# Shaping a nanobody against a BFN domain-containing protein

An aspartate projects from an acidic loop of this BFN domain-containing protein, and in the starting model three residues of the nanobody gathered around it. Beside that loop, the binding site took in a short helix and the exposed edge of a strand.

Target sequence: MAVRVKARVRSGGNEIIGYALVNSGYETDSPELLVPSEMAEALGVYPNVKEAVVERYRAVGGSEVRMLRLREAGEVEVLAEGRSSQPVRCDLVVSEGEDELIISDKLASKLGIVIIDPGEGVWCFRDELGKRERR

Starting nanobody sequence: QVQLQESGGGLVQPGGSLRLSCAASGDVFSIILMGWYRQSPGKQRELVATINSNGNPYHVYSVKGRFTISRENAKNAWYLQMNSLKPEDTGVYYCHAKDRDLRRSWGQGTQVTVSS

Co-folded model of the target and the binder:
């Protein structure tokens, strides 16, 4: 089990809601959200790639995976019992090979997420450290 | 290859409920993402909900709180429970799967009509 948080993701007038994996090993230069292509379609940012940067990656198993970076195209808000985070603007990185939303380390930091026990999926907001734990 | 068959569509009054079912056959162990799309007359097919191999669901905002995707691995099936149906939910609903090779498979579609 890993840390997953309920997230609202917006782009333009579209939004989706679901759980996103908080992956501290997803190290980036800026806040970014990895988005499966199906969810990017629902957000209205895929396959219209007019302002996207195409990036190529090698997946585990040797397959080449194309990713499309959409600079500052998204906004993420963590939804939790009794509160939410501040909305955070981020890049959307669209992947055809992924099946869940994945929050980068920089995005998690700006959302105020603190991982307490990754094996048990335990986390809190930064201002809740030592006071409240969430699953 | 994966073959998909929908069932459960029909005519229902506003506020009513329907449960759509999708049965998968073929190379079902290759599926990494399962979902439902819908297509209204004159519009493009659009995502309604997905559920991944870990059982994590995602819904578009317009159906939040009204529709729930679920899956039953023992039967290689997934479902869309549709409550509080509105006329704008009218359309052809397609089940969808994506496999490890990124191949997308579609069912034939089932009609959902919401009208008084």
């Amino acid at each position: 089990m890993a840390v997953r948080v309920k997230a609202r993701v917006r782009s333009g007038g579209n939004e989706i809601i679901g759980y996103a994996l908080v992956n501290s090993g997803y190290e980036t230069d800026s806040p970014e959200l990895l988005v499966p292509s199906e969810m990017a379609e629902a957000l209205g940012v895929y396959p219209n790639v007019k302002e996207a940067v195409v990036e190529r990656y090698r997946a585990v198993g040797g397959s080449e995976v194309r990713m499309l970076r959409l600079r500052e195209a998204g906004e993420v808000e963590v939804l939790a019992e009794g509160r939410s985070s501040q909305p955070v603007r981020c890049d959307l990185v669209v992947s055809e090979g992924e099946d869940e939303l994945i929050i980068s380390d920089k995005l998690a930091s700006k959302l105020g997420i603190v991982i307490i026990d990754p094996g048990e999926g335990v986390w809190c907001f930064r201002d809740e450290l030592g006071k409240r734990e969430r699953r | 290859q994966v073959q998909l068959q929908e069932s459960g569509g029909g005519l229902v009054q506003p506020g009513g409920s329907l449960r759509l079912s999708c049965a998968a056959s073929g190379d079902v162990f290759s599926i990494i993402l399962m979902g439902w799309y819908r297509q209204s007359p004159g519009k493009q097919r659009e995502l309604v909900a997905t559920i991944n191999s870990n059982g994590n669901p995602y819904h578009v905002y317009s159906v939040k709180g009204r529709f729930t995707i679920s899956r039953e691995n023992a039967k290689n099936a997934w479902y869309l429970q549709m409550n509080s149906l509105k006329p704008e939910d009218t359309g052809v609903y397609y089940c969808h799967a994506k496999d490890r090779d990124l191949r997308r498979s579609w069912g034939q579609g089932t009609q959902v009509t919401v009208s008084s």

All structures here were generated by modelling, and all effects on binding were predicted from them rather than measured. Residues are numbered sequentially along each chain, without an antibody numbering scheme. Each variant carried one substitution in the nanobody and was compared with the parent, the best design up to that point.

## CDR2 at the acidic loop and the neighbouring pocket

The p.Asn52His variant ranked lower than the parent. In CDR2, Asn52 had rested against the target's Asp99, the aspartate of the acidic loop, and formed a hydrogen bond with its backbone. Histidine still bonded to Asp99 and also reached the target's Glu100, but the backbone bond was gone. So were the bonds from the nanobody's Ser53 to Asp99 and from its Tyr58 to the backbone of the target's Leu101. The larger ring seems to have unsettled its neighbours.

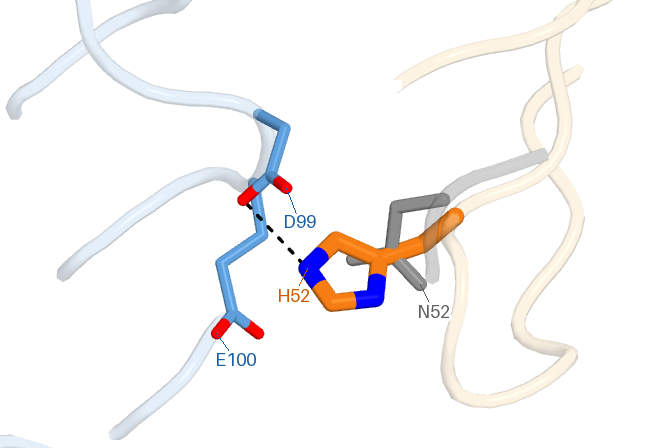
The p.Asn52His substitution beside target Asp99 and Glu100, with the old side chain in gray, the new one in orange and target residues in blue. The close-ups each come from a single predicted structure, whose polar contacts are dashed; the text follows the consensus of the predictions, so the two can differ.

With p.Asn52Leu, predicted affinity was lower. Leucine is close to asparagine in shape, but its side chain cannot form hydrogen bonds. It lay against the target's Asp99 and Glu100 without the backbone bond, and the nanobody's Tyr58 lost touch with Glu100. Nonpolar contact was apparently a poor exchange for an amide here.

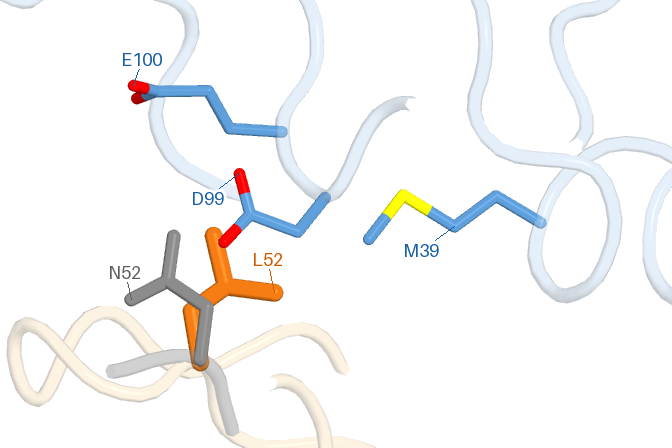
The p.Asn52Leu substitution with target Met39, Asp99 and Glu100.

The p.Tyr58Arg variant scored far below the parent. Tyr58, also in CDR2, had occupied a pocket formed by the target's Gly18, Tyr19, Met39, Glu100 and Leu101, with hydrogen bonds to the backbones of Tyr19 and Leu101. The arginine variant could not be placed reliably on the target, so its contacts are unknown. A charged group was plausibly ill suited to this partly hydrophobic recess.

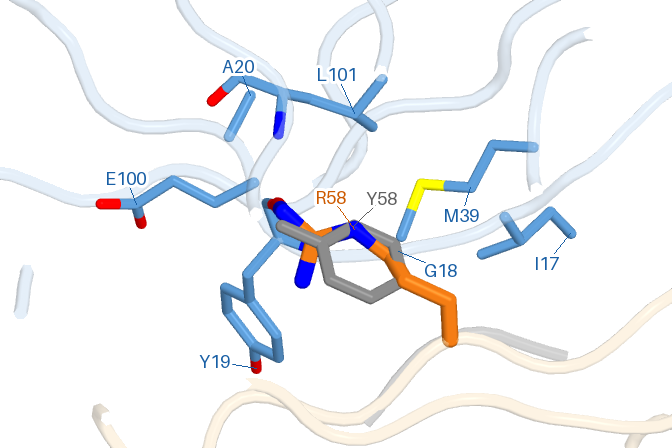
The p.Tyr58Arg substitution among target Ile17, Gly18, Tyr19, Ala20, Met39, Glu100 and Leu101.

The p.Tyr58Ile substitution was predicted to be harmless, ranking about level with the parent. Isoleucine kept contact with the target's Gly18, Met39 and Leu101 and added Ile16. It gave up both of tyrosine's hydrogen bonds, and the nanobody's Asn52 and Ser53 lost theirs to Asp99. A good hydrophobic fit may have offset those losses, but with no net gain, tyrosine stayed.

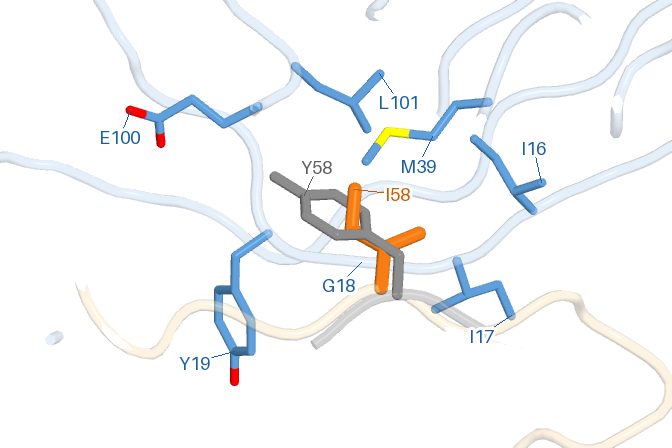
The p.Tyr58Ile substitution among target Ile16, Ile17, Gly18, Tyr19, Met39, Glu100 and Leu101.

## CDR3 and the glutamates

For p.Lys98Tyr, the predicted effect was strongly negative. In CDR3, Lys98 had tied together two parts of the target, making a salt bridge with Glu38 on the helix and a hydrogen bond to the backbone of Glu96 in the loop. Modelling gave no dependable arrangement for the variant complex. Tyrosine is neutral and less flexible than lysine, and it probably could not take over that double role.

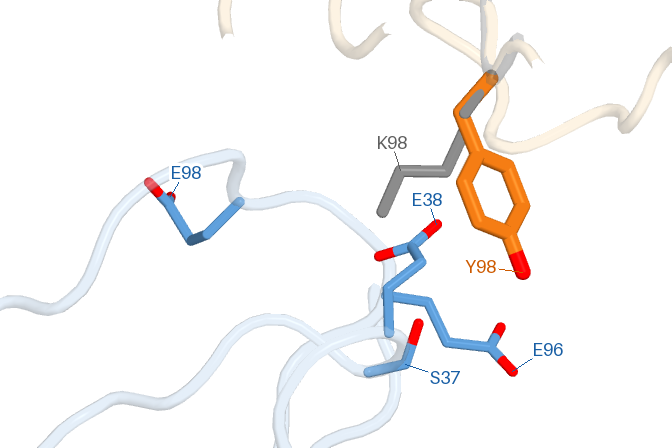
The p.Lys98Tyr variant laid onto the earlier design's pose, near target Ser37, Glu38, Glu96 and Glu98.

The p.Leu102Lys variant ranked higher and became the parent. Further along CDR3, Leu102 had leaned on the target's Glu96. Lysine preserved that contact and extended it to Gly97. No new salt bridge appeared, but a long, positively charged side chain may suit this acidic surface better than a purely hydrophobic one.

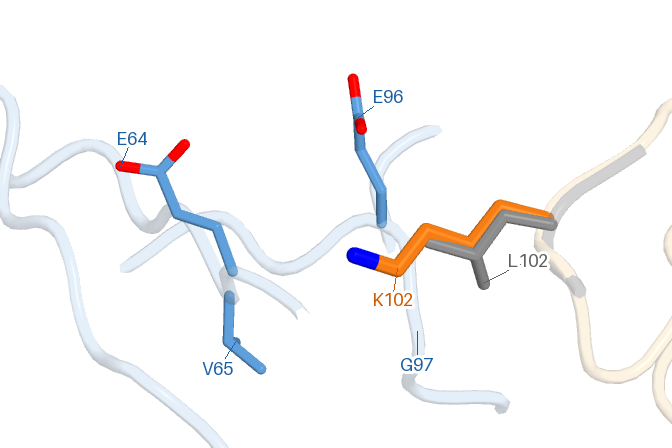
The p.Leu102Lys substitution near target Glu64, Val65, Glu96 and Gly97.

## CDR2 from the loop to the strand edge

On the new parent, p.Asn52Lys was predicted to be very harmful. The model could not settle on a binding position, so nothing could be identified in place of asparagine's bond to the backbone of the target's Asp99. Although lysine complements the charge of the loop, it is probably too long for a spot where the two proteins approach closely.

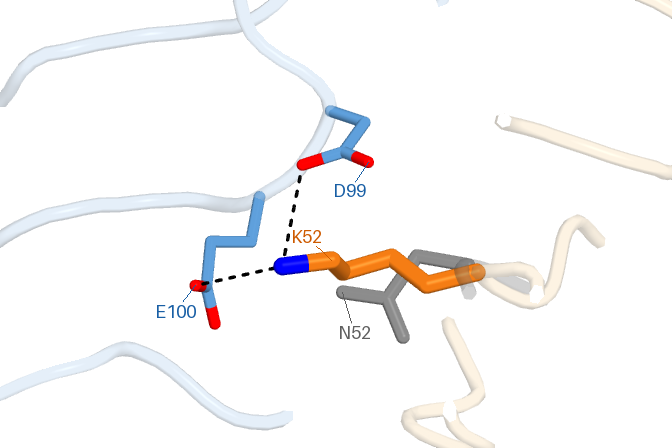
The p.Asn52Lys substitution next to target Asp99 and Glu100.

Predicted affinity was also far lower with p.Asn52Tyr. Again, the snug contact with the target's Asp99 gave way to a complex too uncertain to interpret. Taken together, the four replacements suggest that position 52 favored a small polar side chain: the medium-sized histidine and leucine were costly, and the longer lysine and tyrosine much more so.

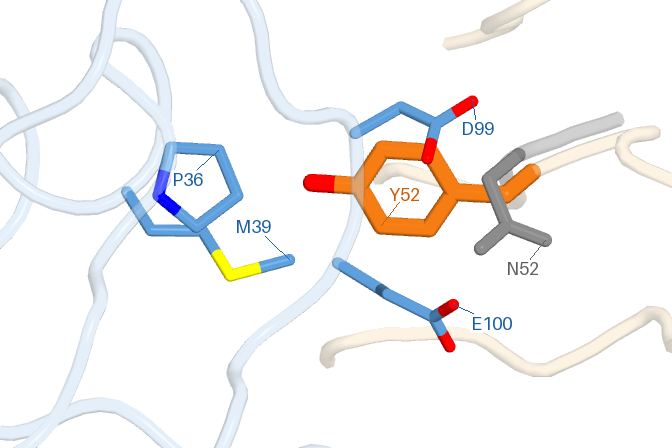
The p.Asn52Tyr substitution with target Pro36, Met39, Asp99 and Glu100.

The p.Tyr58Phe variant, which lacked only a hydroxyl group, scored below the parent. Its ring touched the target's Ile16, Ile17 and Met39, keeping only Met39 of tyrosine's partners and neither hydrogen bond. The nanobody's Leu47 gained contact with the target's Glu38, but Asn52 and Ser53 lost their bonds to Asp99, and His59 lost its backbone pairing with Ile17. Since isoleucine had managed without a hydroxyl, the difference may lie in fit: it still reached Gly18 and Leu101, whereas phenylalanine did not.

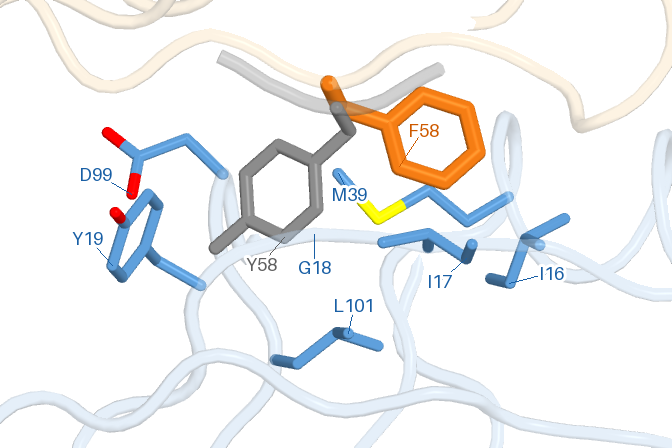
The p.Tyr58Phe substitution among target Ile16, Ile17, Gly18, Tyr19, Met39, Asp99 and Leu101.

At the next position in CDR2, p.His59Phe was predicted to be helpful, and it was carried forward. His59 had rested on the target's Ile17 and paired with it backbone to backbone, as neighbouring strands do in a sheet. Phenylalanine kept the hydrogen bond without the packing, so the contacts do not explain the gain. The side chain may have acted indirectly, by steadying this stretch of the nanobody.

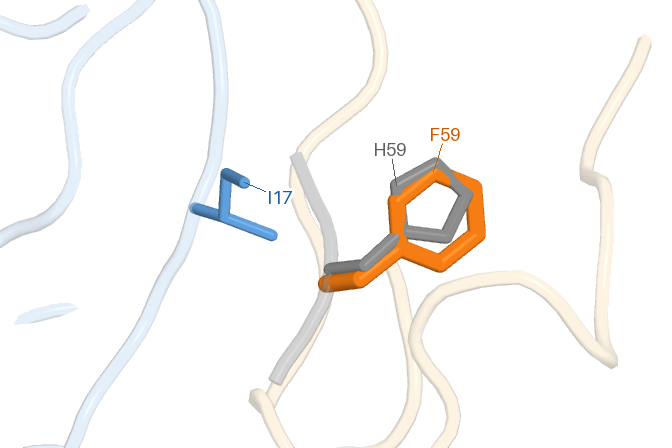
The p.His59Phe substitution alongside target Ile17.

## CDR1 over the acidic loop

The predicted effect of p.Ile32Trp was positive, and this variant became the parent. In CDR1, Ile32 had only grazed the target's Gly97 and Asp99. Tryptophan lay across Gly97, Glu98 and Asp99, and the backbone of the nanobody's Ser53 gained a hydrogen bond to Asp99. In exchange, the nanobody's Leu33 and His96 drew away from the target's Glu38, and Lys98 lost a bond to the backbone of the target's Glu98. Glycine leaves the main chain exposed, and covering it with a broad, flat ring probably helped outweigh those losses.

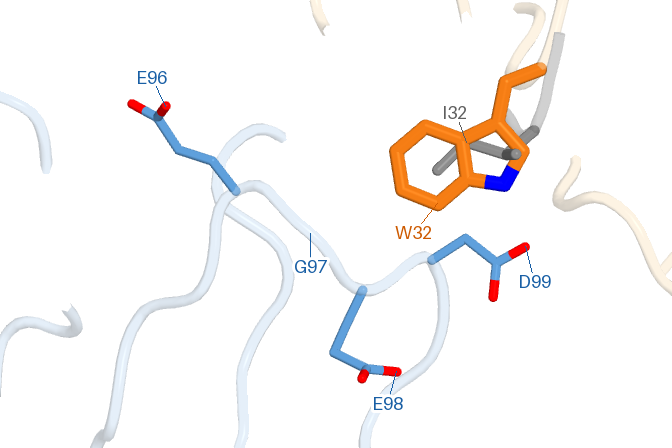
The p.Ile32Trp substitution beside target Glu96, Gly97, Glu98 and Asp99.

## The strand edge and the pocket

The p.Phe59Tyr variant ranked about the same as the parent, which was retained. Both residues made the same backbone hydrogen bond with the target's Ile17. The added hydroxyl found no partner on the target, consistent with its neutral effect.

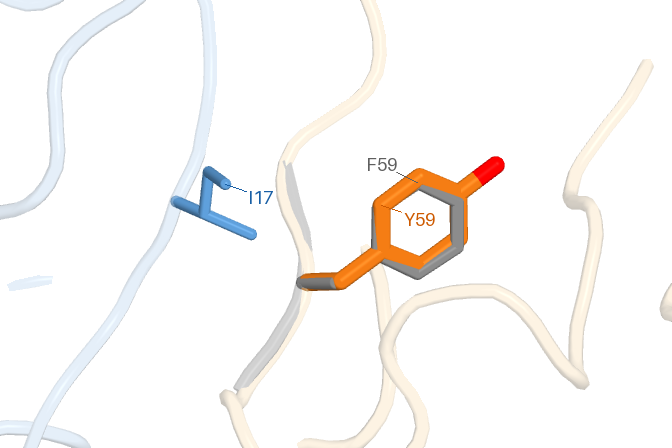
The p.Phe59Tyr substitution alongside target Ile17.

With p.Tyr58Asp, predicted affinity was much lower. Aspartate still touched the target's Gly18 and Met39 and bonded to the backbone of Tyr19, but it no longer reached Glu100 or Leu101. New contacts from the nanobody's Leu33 to Glu38, and from its Leu47 and Thr50 to Met39, did not compensate. A short, negative side chain probably left the pocket underfilled while placing a charge near an already acidic loop.

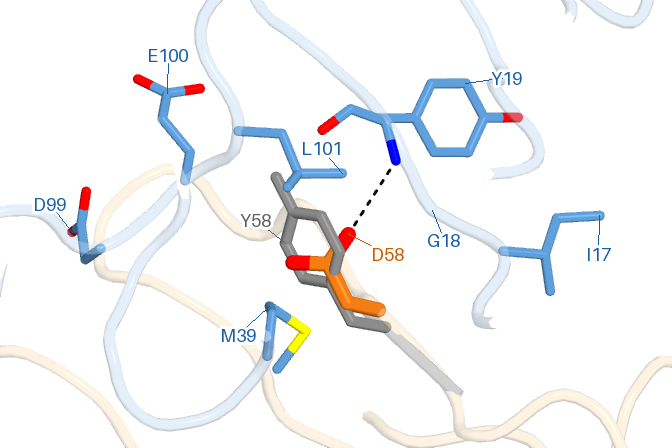
The p.Tyr58Asp substitution among target Ile17, Gly18, Tyr19, Met39, Asp99, Glu100 and Leu101.

The p.Tyr58Phe substitution, now made in the parent carrying Trp32 and Phe59, again ranked lower. The ring touched only the target's Ile16 and Met39, with neither of tyrosine's hydrogen bonds. The nanobody's Leu33 traded Asp99 for Glu38, and Ser53 lost the bond from its backbone to Asp99. In both backgrounds, phenylalanine missed Leu101 and seemed to loosen the hold on the acidic loop.

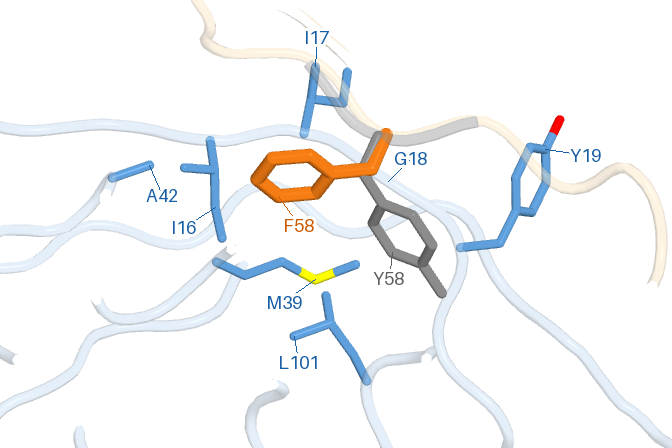
The p.Tyr58Phe substitution among target Ile16, Ile17, Gly18, Tyr19, Met39, Ala42 and Leu101.

The reversion p.Phe59His scored below the parent, so phenylalanine stayed. The backbone bond to the target's Ile17 persisted, while the nanobody's Leu33 shifted from Asp99 to Glu38. The local contacts again offered no explanation, but histidine had now ranked below phenylalanine in two backgrounds.

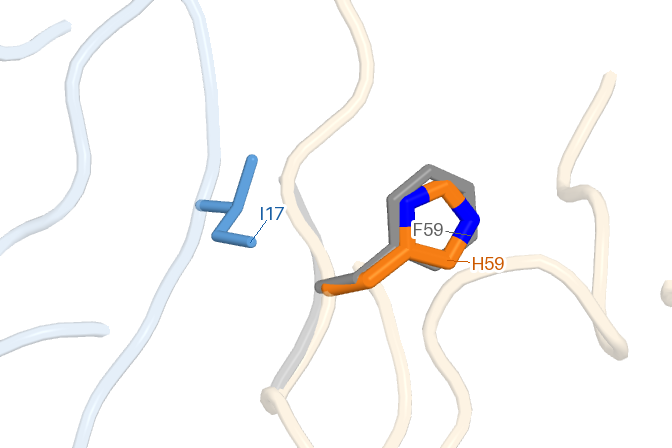
The p.Phe59His substitution alongside target Ile17.

## The assembled interface

The best design combined p.Ile32Trp, p.His59Phe and p.Leu102Lys. It ranked far higher than the starting nanobody, and its interface was modelled with confidence.

Final nanobody sequence: QVQLQESGGGLVQPGGSLRLSCAASGDVFSIWLMGWYRQSPGKQRELVATINSNGNPYFVYSVKGRFTISRENAKNAWYLQMNSLKPEDTGVYYCHAKDRDKRRSWGQGTQVTVSS

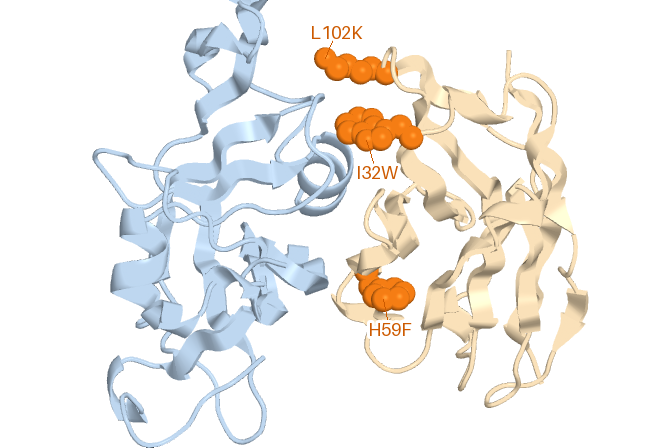
The whole final complex, with the target in pale blue, the nanobody in pale orange and the side chains that differ from the start as orange spheres.

At the target's acidic loop, the predictions favored a broad aromatic side chain at nanobody position 32 and a small amide at position 52, which joined Ser53 in bonding to Asp99. In the pocket lined by the target's Met39 and Leu101, they favored an uncharged residue at position 58 that reached both: tyrosine, or about equally isoleucine.

Along the target's strand, nanobody residues 59 and 61 paired through their backbones with Ile17 and Glu15, and phenylalanine or tyrosine was preferred at 59. Near the target's glutamates, the predictions favored lysine at 98, bridging to Glu38, and at 102, resting on Glu96. The nanobody's Arg104 also formed a salt bridge with Glu41, although it was never varied.

The predictions argued against larger or nonpolar residues at 52, charged residues or phenylalanine at 58, histidine at 59 and tyrosine at 98. Despite the acidity of the site, added positive charge was favored only at 102, and was strongly disfavored in the closer quarters of 52 and 58.